How does a protein grip a surface where water is a strong competitor? This site on the bacterio-opsin activator mixes charged side chains with greasy ones, spread over helical and loop segments. Covering the greasy parts pays, but any polar group stripped of water needs a new partner. The binder facing this problem is a nanobody. Every structure and every effect on binding described here is a computational prediction, not a measurement.

The target, possibly one domain of the full protein: MTRVCLLGDPDVELSYELLSRETARDALATYEIEEPFENSVAVDTVSLGAAVSLLNDLDWYLVRFVEEALVLEPSVAADEWLSRDLAREVRDGDVPPEETDQRLKLFGLVDGRPVEPLFVRRRQGETPEYDLRDVEETVTVRVSESEFSG

The starting nanobody: QVQLVESGGGLAQAGGSLRLSCAASGRTFSLKVMAWFRQPPGKEREFVAAGIFKYGIPYYADSVKGRFTISRDNAKNTVYLQMNSLKPEDTAVYYCAASRSLGLSPPEHYDYWGQGTQVTVSS

Predicted structure:
């Protein structure tokens, strides 16, 4: 199973914006919708391909209502998310799964929401952590080369 | 922990109307969605309509869109299915279902089911 998680922009209620619109509602209707982070929408798809296809189907809404679109693919990383761009690159065969782990976007988890991302490069297989004094947990997202560079 | 009882089924002529009711009792405070499914003779159970409680948003199968309306009476914990412009193809056992999660069309996402009510539409 490949999980898709959409973090809604702070000024909208994401589940309302998606479910009130017929095309987004239709795209999501076959899934059980969860809220793993505050103001988020998450679904489990059958494959990385299905996850990327769902994100493509929702592209209009991602641009307008979604701060971050994340993909959890256990065959690539059990505990680290992929950015939408990196997930597409892996699906397309442009980046091997074993070459995805160096460029990270780290979030601190505050009141159930990933906030204030920092870009870091993983050193020798270590998992960098957010400063624990400011947050309770770290959410790690692997990103594409273009996202990391700018 | 939640019991669902359907009523209002019966015989109708093509072009006619019926109104189904589903009364929920027990620990209903955790329900997020109530829905109608149907099982036509010799076929698998299929989705008809769902109501998302938090927003009051209905969702319909394409085959009933424009003809059927789902509504809710919060005070009675009751969901209705108004079926207009009935067709012989609408003949089925209609089931009420309820879920504690936001799953709409797949039957495996629903936690509670009623016993069903027969709807028969003759031409």
């Amino acid at each position: 199973m490949t999980r898709v998680c959409l973090l809604g922009d702070p000024d909208v209620e994401l589940s309302y914006e998606l479910l009130s619109r017929e095309t987004a509602r239709d795209a999501l209707a076959t899934y059980e919708i969860e809220e793993p982070f505050e103001n988020s929408v998450a679904v489990d798809t059958v494959s990385l391909g299905a996850a990327v296809s769902l994100l493509n189907d929702l592209d209009w809404y991602l641009v307008r209502f979604v701060e971050e679109a994340l993909v959890l693919e256990p065959s690539v990383a059990a505990d680290e998310w992929l950015s939408r761009d990196l997930a597409r690159e892996v699906r397309d065969g442009d980046v091997p799964p074993e070459e995805t782990d160096q460029r990270l976007k780290l979030f601190g988890l505050v009141d159930g929401r990933p906030v204030e991302p920092l870009f870091v490069r993983r050193r020798q297989g270590e998992t960098p952590e957010y400063d624990l004094r400011d947050v309770e947990e770290t959410v790690t997202v692997r990103v594409s080369e273009s996202e990391f560079s700018g | 922990q939640v019991q669902l009882v359907e009523s209002g089924g019966g015989l109708a002529q093509a072009g006619g109307s019926l109104r189904l009711s589903c009364a929920a009792s027990g620990r209903t405070f955790s329900l997020k969605v109530m829905a109608w499914f149907r099982q036509p003779p010799g076929k698998e159970r299929e989705f008809v309509a769902a109501g998302i409680f938090k927003y009051g948003i209905p969702y319909y199968a394409d085959s009933v869109k424009g003809r059927f309306t789902i509504s809710r009476d919060n005070a009675k914990n009751t969901v209705y299915l108004q079926m207009n412009s009935l067709k012989p193809e609408d003949t089925a056992v209609y089931y009420c279902a309820a879920s504690r999660s936001l799953g709409l069309s797949p039957p495996e996402h629903y936690d509670y089911w009623g016993q069903g009510t027969q709807v028969t539409v003759s031409s």

Numbering runs sequentially along each chain rather than following an antibody scheme. The target offers S15, Y16, L19, S20, E22, R25, D26 and A29 in helices, and E13 and T30 through I33 in loops. The nanobody's CDR2 loop meets mainly the helical part, while CDR3 lies mainly along A29 to I33. Each step makes a swap in the nanobody and compares it with the current lead, which at first is the starting design.

## Step 1: H109Y

What happens when a histidine in CDR3 becomes tyrosine?

Result: H109Y is predicted to be neutral, and the current lead stays. Histidine rests against the target's Y31 and E32. Tyrosine keeps those contacts and adds a hydrogen bond to the backbone of T30. Why no gain? Perhaps the new bond only repays the cost of taking a polar group out of water.

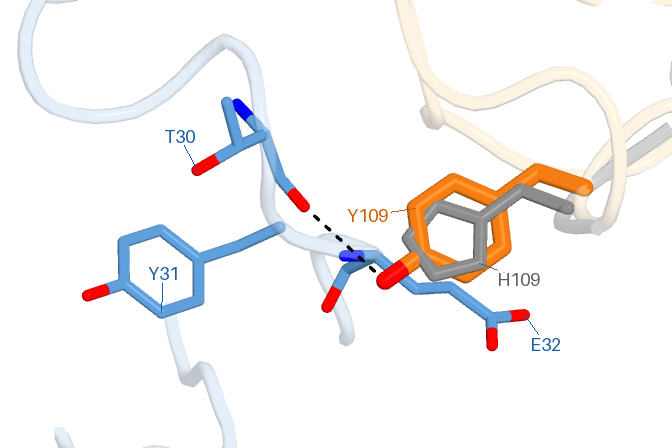
H109Y beside target T30, Y31 and E32, with the old side chain gray, the new one orange and the target's residues blue. Dashes in these pictures mark polar contacts in a single prediction; some don't hold up in repeat predictions, and the text doesn't count them.

## Step 2: P106G

How does CDR3 respond to glycine in place of proline?

Result: Computed binding goes down sharply, and P106G is dropped. Proline lies against the target's T30, whereas the variant has no reliably modelled position on the target. Glycine removes the contacting ring and frees the backbone, so both surface and loop stiffness are probably lost.

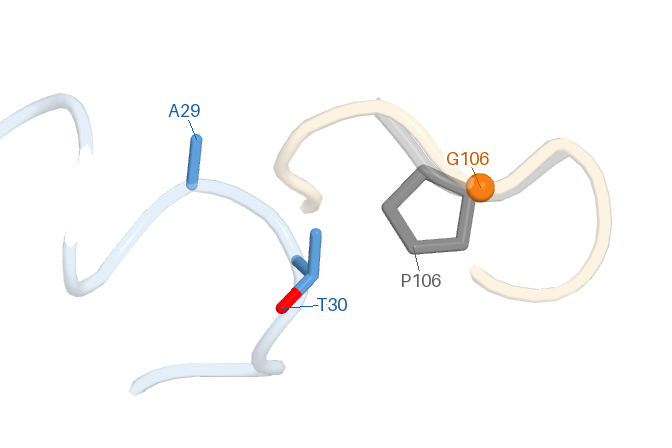
P106G, overlaid on the earlier design's pose, with target A29 and T30.

## Step 3: L104W

What does tryptophan do in place of this CDR3 leucine?

Result: L104W is expected to hurt badly and is set aside. Leucine nestles against the target's R25 and A29. With tryptophan the docking becomes uncertain. Both side chains are hydrophobic, but the broad, rigid indole may be too big to lie so close to the helix.

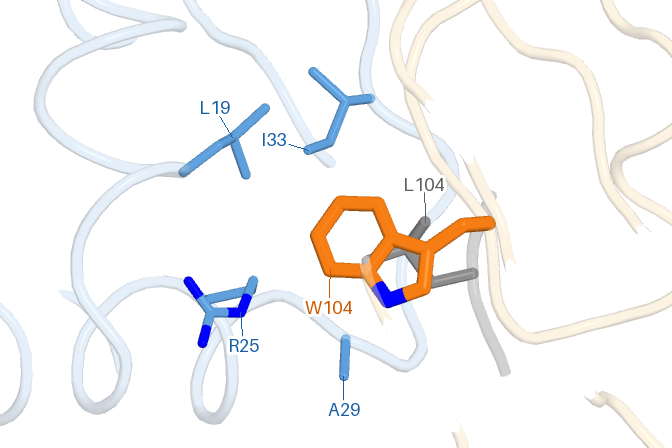
L104W with target L19, R25, A29 and I33.

## Step 4: L102V

And if another CDR3 leucine becomes valine?

Result: L102V is predicted to diminish binding, so leucine stays. L102 touches the target's I33, and their backbones share a hydrogen bond. No dependable complex emerges for valine. Backbone bonding is open to either residue, so the likelier problem is valine's shorter reach or its branch next to the main chain.

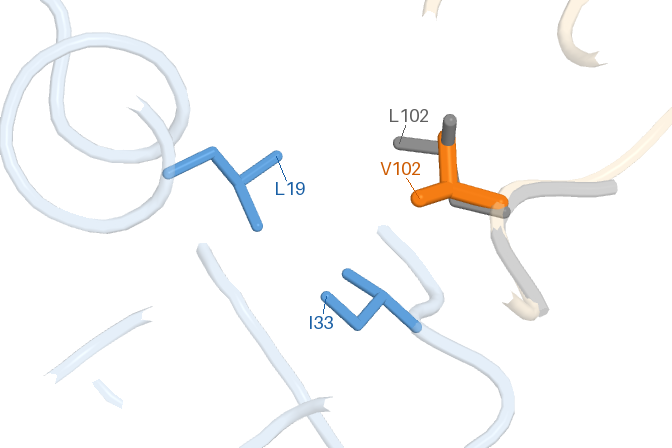
L102V with target L19 and I33.

## Step 5: I57V

What is one carbon worth at this CDR2 isoleucine?

Result: I57V is predicted to be strongly deleterious and is discarded. Isoleucine sits among the target's Y16, L19, S20 and R25, at the heart of the helical patch. The valine variant cannot be placed with confidence. Trimming such a well-surrounded side chain plausibly leaves a gap, however conservative the swap looks on paper.

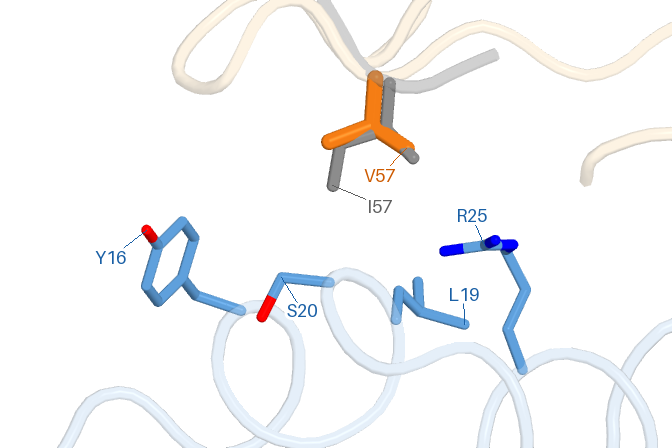
I57V with target Y16, L19, S20 and R25.

## Step 6: S101R

How does arginine fare in place of a CDR3 serine?

Result: Computed binding falls steeply with S101R, and the current lead stands. Serine touches the target's E32 and hydrogen-bonds to it. Arginine might seem a natural partner for glutamate, yet no trustworthy arrangement appears. Its long side chain may overshoot a partner that serine already reaches.

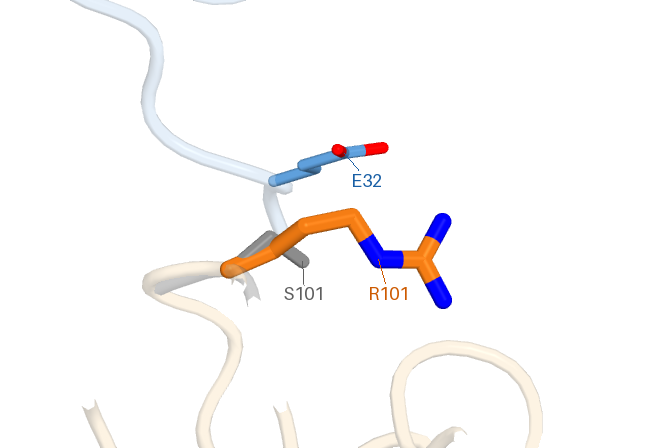
S101R with target E32.

## Step 7: S101I

What about isoleucine at the same position?

Result: S101I is predicted to be neutral and is not adopted. Isoleucine gives up the hydrogen bond to the target's E32 but still leans against that residue. The bond therefore seems dispensable, perhaps offset by nonpolar contact. Arginine's trouble more likely comes from its length or charge than from the loss of serine's hydroxyl.

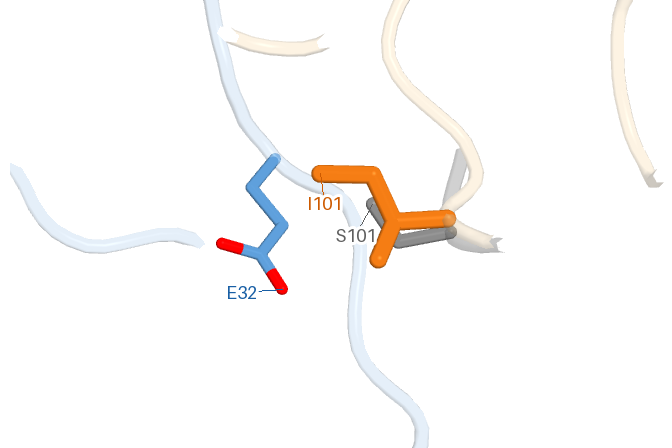
S101I with target E32.

## Step 8: L104V

What does valine do at CDR3 position 104?

Result: A large drop in computed binding follows, and L104V is left behind. Leucine's contacts with the target's R25 and A29 give way to a complex too uncertain to interpret. Valine may fall short where tryptophan crowds, which suggests that this spot selects for size and shape as well as greasiness.

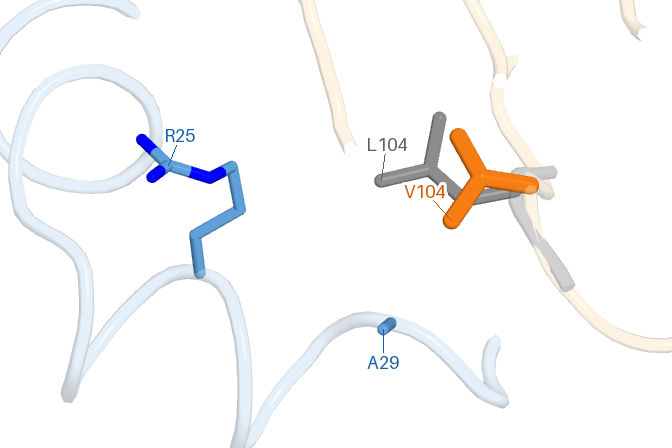
L104V, overlaid on the earlier design's pose, with target R25 and A29.

## Step 9: Y55I

What follows when a CDR2 tyrosine becomes isoleucine?

Result: Y55I is expected to hurt severely, so tyrosine remains. Y55 does double duty, hydrogen-bonding to the target's E13 and S15 while lying against both of them and Y16. The variant finds no convincing docking. Isoleucine has neither a polar tip nor a flat ring, and either loss could matter.

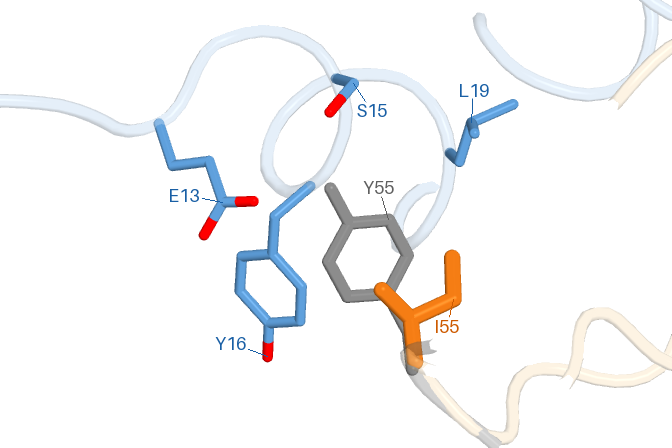
Y55I, overlaid on the earlier design's pose, with target E13, S15, Y16 and L19.

## Step 10: Y55R

And with arginine there?

Result: Y55R is predicted to diminish binding greatly and is not kept. Arginine could in principle donate hydrogen bonds to the target's E13 and S15, but the model settles on no credible complex. A flexible, charged chain apparently cannot replace a ring that holds its hydroxyl in place and also covers Y16.

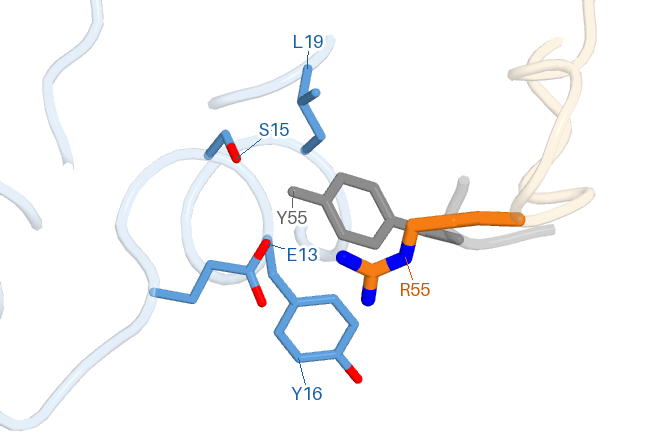
Y55R, overlaid on the earlier design's pose, with target E13, S15, Y16 and L19.

## Step 11: Y59H

How does histidine compare with a different CDR2 tyrosine?

Result: Y59H is predicted to be beneficial, and this variant becomes the current lead. Tyrosine lies against the target's R25 and A29. Histidine preserves both contacts and gains a hydrogen bond to R25. An unprotonated ring nitrogen can accept a bond from arginine, so the smaller ring probably adds a polar match at little cost in fit.

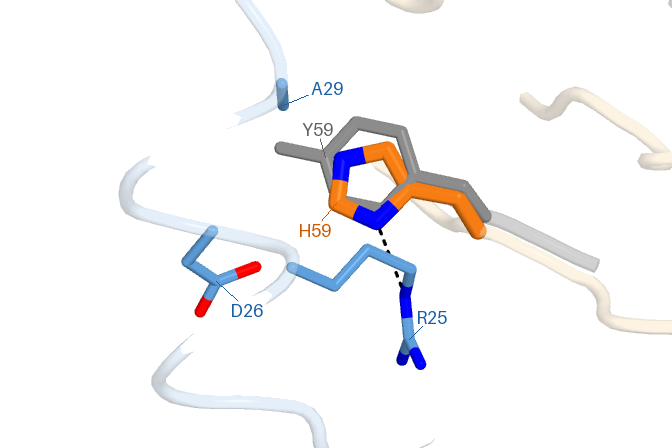
Y59H with target R25, D26 and A29.

## Step 12: Y55Q

With H59 in place, what does glutamine do at position 55?

Result: Computed binding goes far down, and Y55Q is passed over. Glutamine's amide can both donate and accept hydrogen bonds, like the hydroxyl that meets the target's E13 and S15. Even so, the variant's placement is unreliable. Hydrogen-bonding ability seems insufficient without tyrosine's reach and flat surface.

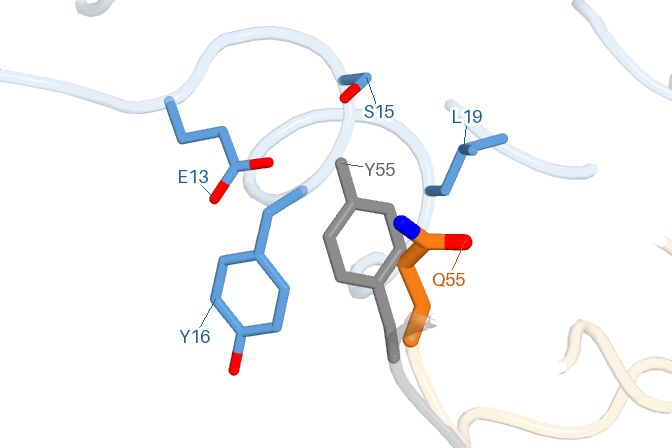
Y55Q, overlaid on the earlier design's pose, with target E13, S15, Y16 and L19.

## Step 13: Y55E

What if position 55 carries a negative charge?

Result: Y55E is predicted to be highly deleterious, leaving the current lead unchanged. No well-defined interface replaces tyrosine's contacts with the target's E13, S15 and Y16. Repulsion from E13 may contribute, but uncharged replacements also fare poorly, so the missing phenol ring is the more general explanation.

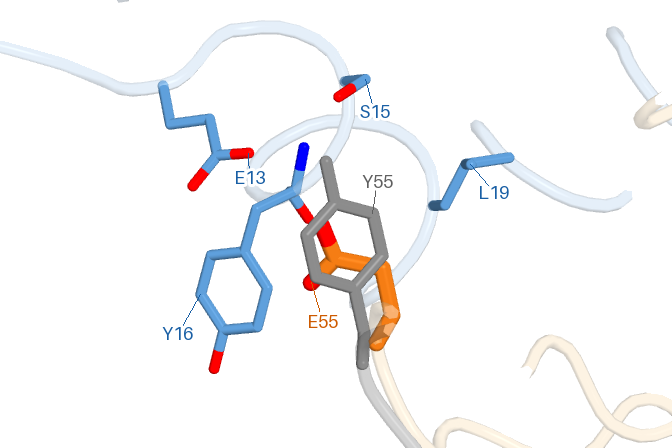
Y55E, overlaid on the earlier design's pose, with target E13, S15, Y16 and L19.

## Step 14: Y55M

How does methionine behave at this position?

Result: This swap is expected to hurt a great deal, and Y55 is retained. Methionine can mould itself to a surface, but it cannot reproduce tyrosine's hydrogen bonds to the target's E13 and S15, and the modelled complex is doubtful. Every replacement tried removes ring and hydroxyl together, so their separate contributions remain unknown.

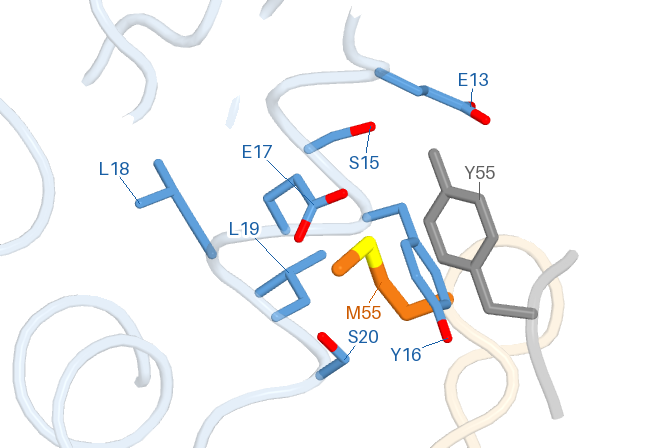
Y55M, overlaid on the earlier design's pose, with the target's E13 and S15 through S20.

## Step 15: L102W

Back in CDR3, what does tryptophan do at position 102?

Result: L102W is predicted to diminish binding heavily and goes no further. Leucine's side-chain contact and backbone bond with the target's I33 have no dependable counterpart in the variant. The indole may hold the two main chains apart. Taken with valine, this points to a need for a medium-sized side chain.

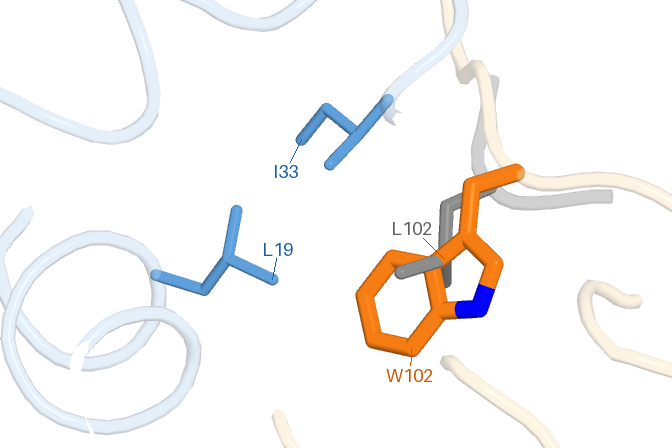
L102W, overlaid on the earlier design's pose, with target L19 and I33.

## Step 16: H109F

What happens with phenylalanine at CDR3 position 109?

Result: Computed binding goes up, and H109F joins Y59H in the current lead. Phenylalanine meets the target's Y31 and E32 just as histidine does, and elsewhere the nanobody's L102 now reaches the target's L19. A wholly nonpolar ring may be cheaper to bury than histidine or tyrosine, and may let the loop settle closer. The comparison with tyrosine is imperfect, since that swap is made without H59.

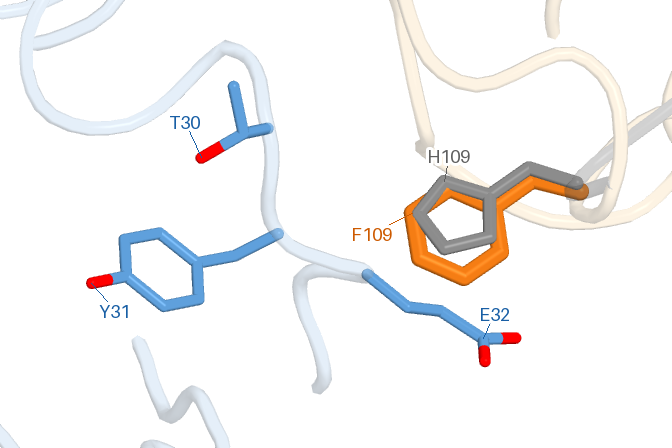
H109F with target T30, Y31 and E32.

## Step 17: G103T

What comes of giving a CDR3 glycine a threonine side chain?

Result: G103T is predicted to boost binding and is carried into the current lead. Glycine only grazes the target's Y31, whereas threonine hydrogen-bonds to that residue's backbone. The hydroxyl seems to put an underused position to work. Threonine also restricts the main chain, which may help hold the loop in its bound shape.

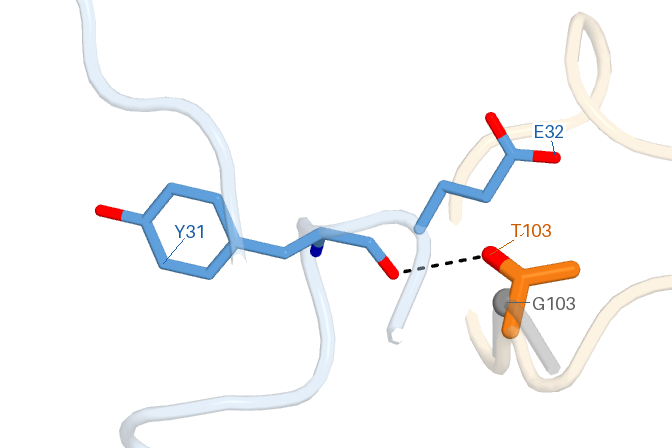
G103T with target Y31 and E32.

## Step 18: L102M

How does methionine compare with leucine at position 102?

Result: L102M is predicted to be neutral, so the current lead keeps leucine. Both residues touch the target's L19 and I33, and both make the backbone hydrogen bond to I33. Methionine is close to leucine in volume and greasiness, which probably explains why it is tolerated where valine and tryptophan are not.

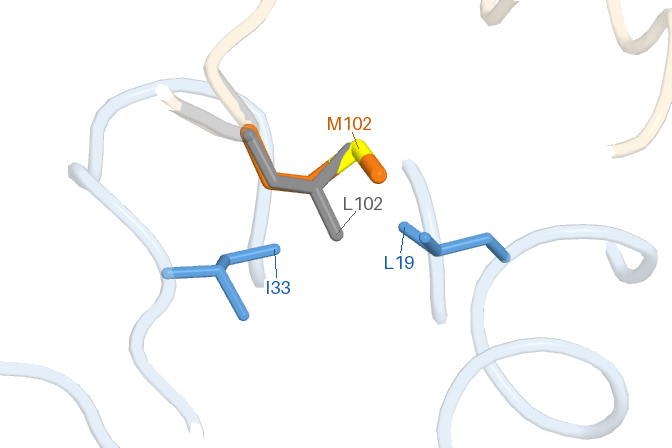
L102M with target L19 and I33.

## What does this target want?

The best design overall is Y59H/G103T/H109F. Its interface is modelled with confidence, and its predicted binding is far better than that of the starting nanobody.

Its sequence: QVQLVESGGGLAQAGGSLRLSCAASGRTFSLKVMAWFRQPPGKEREFVAAGIFKYGIPHYADSVKGRFTISRDNAKNTVYLQMNSLKPEDTAVYYCAASRSLTLSPPEFYDYWGQGTQVTVSS

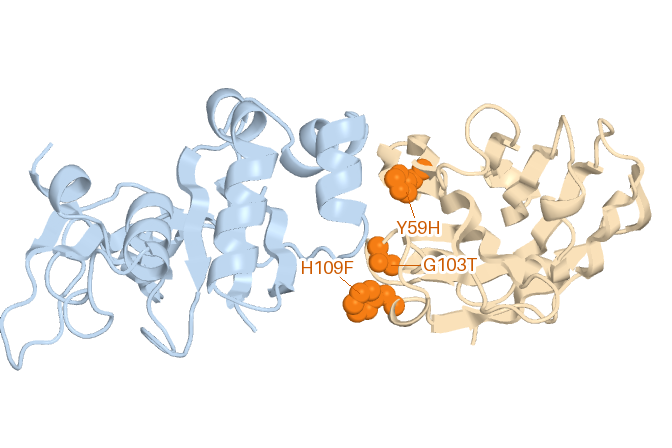
The whole final complex, with the target pale blue, the nanobody pale orange and the side chains that differ from the start as orange spheres.

In CDR2, the predictions favor tyrosine at 55 to bridge the target's E13, S15 and Y16, isoleucine at 57 to fill the helical patch, and histidine at 59 to hydrogen-bond with R25. The nanobody's I52 covers the target's L19, while K54 and framework K65 form salt bridges with target E13 and E22. Those three nanobody positions are never varied, so their importance is untested.

In CDR3, the predictions favor leucine or methionine at 102 against the target's L19 and I33, leucine at 104 against R25 and A29, proline at 106 against T30, and phenylalanine at 109 against Y31 and E32. Position 101 accepts serine or isoleucine. The loop also grips the target's main chain, with L102 bonding to I33, T103 to Y31 and the untested S105 to A29.

What should a designer avoid? The predictions argue against shortening the side chains at 57, 102 or 104 to valine, putting tryptophan at 102 or 104, loosening 106 with glycine, and replacing Y55 with a nonaromatic residue. Nor do they reward arginine at 55 or 101 merely because a glutamate is near. They favor keeping the close-fitting contacts and refining around them with a nonpolar ring or a well-placed hydrogen bond.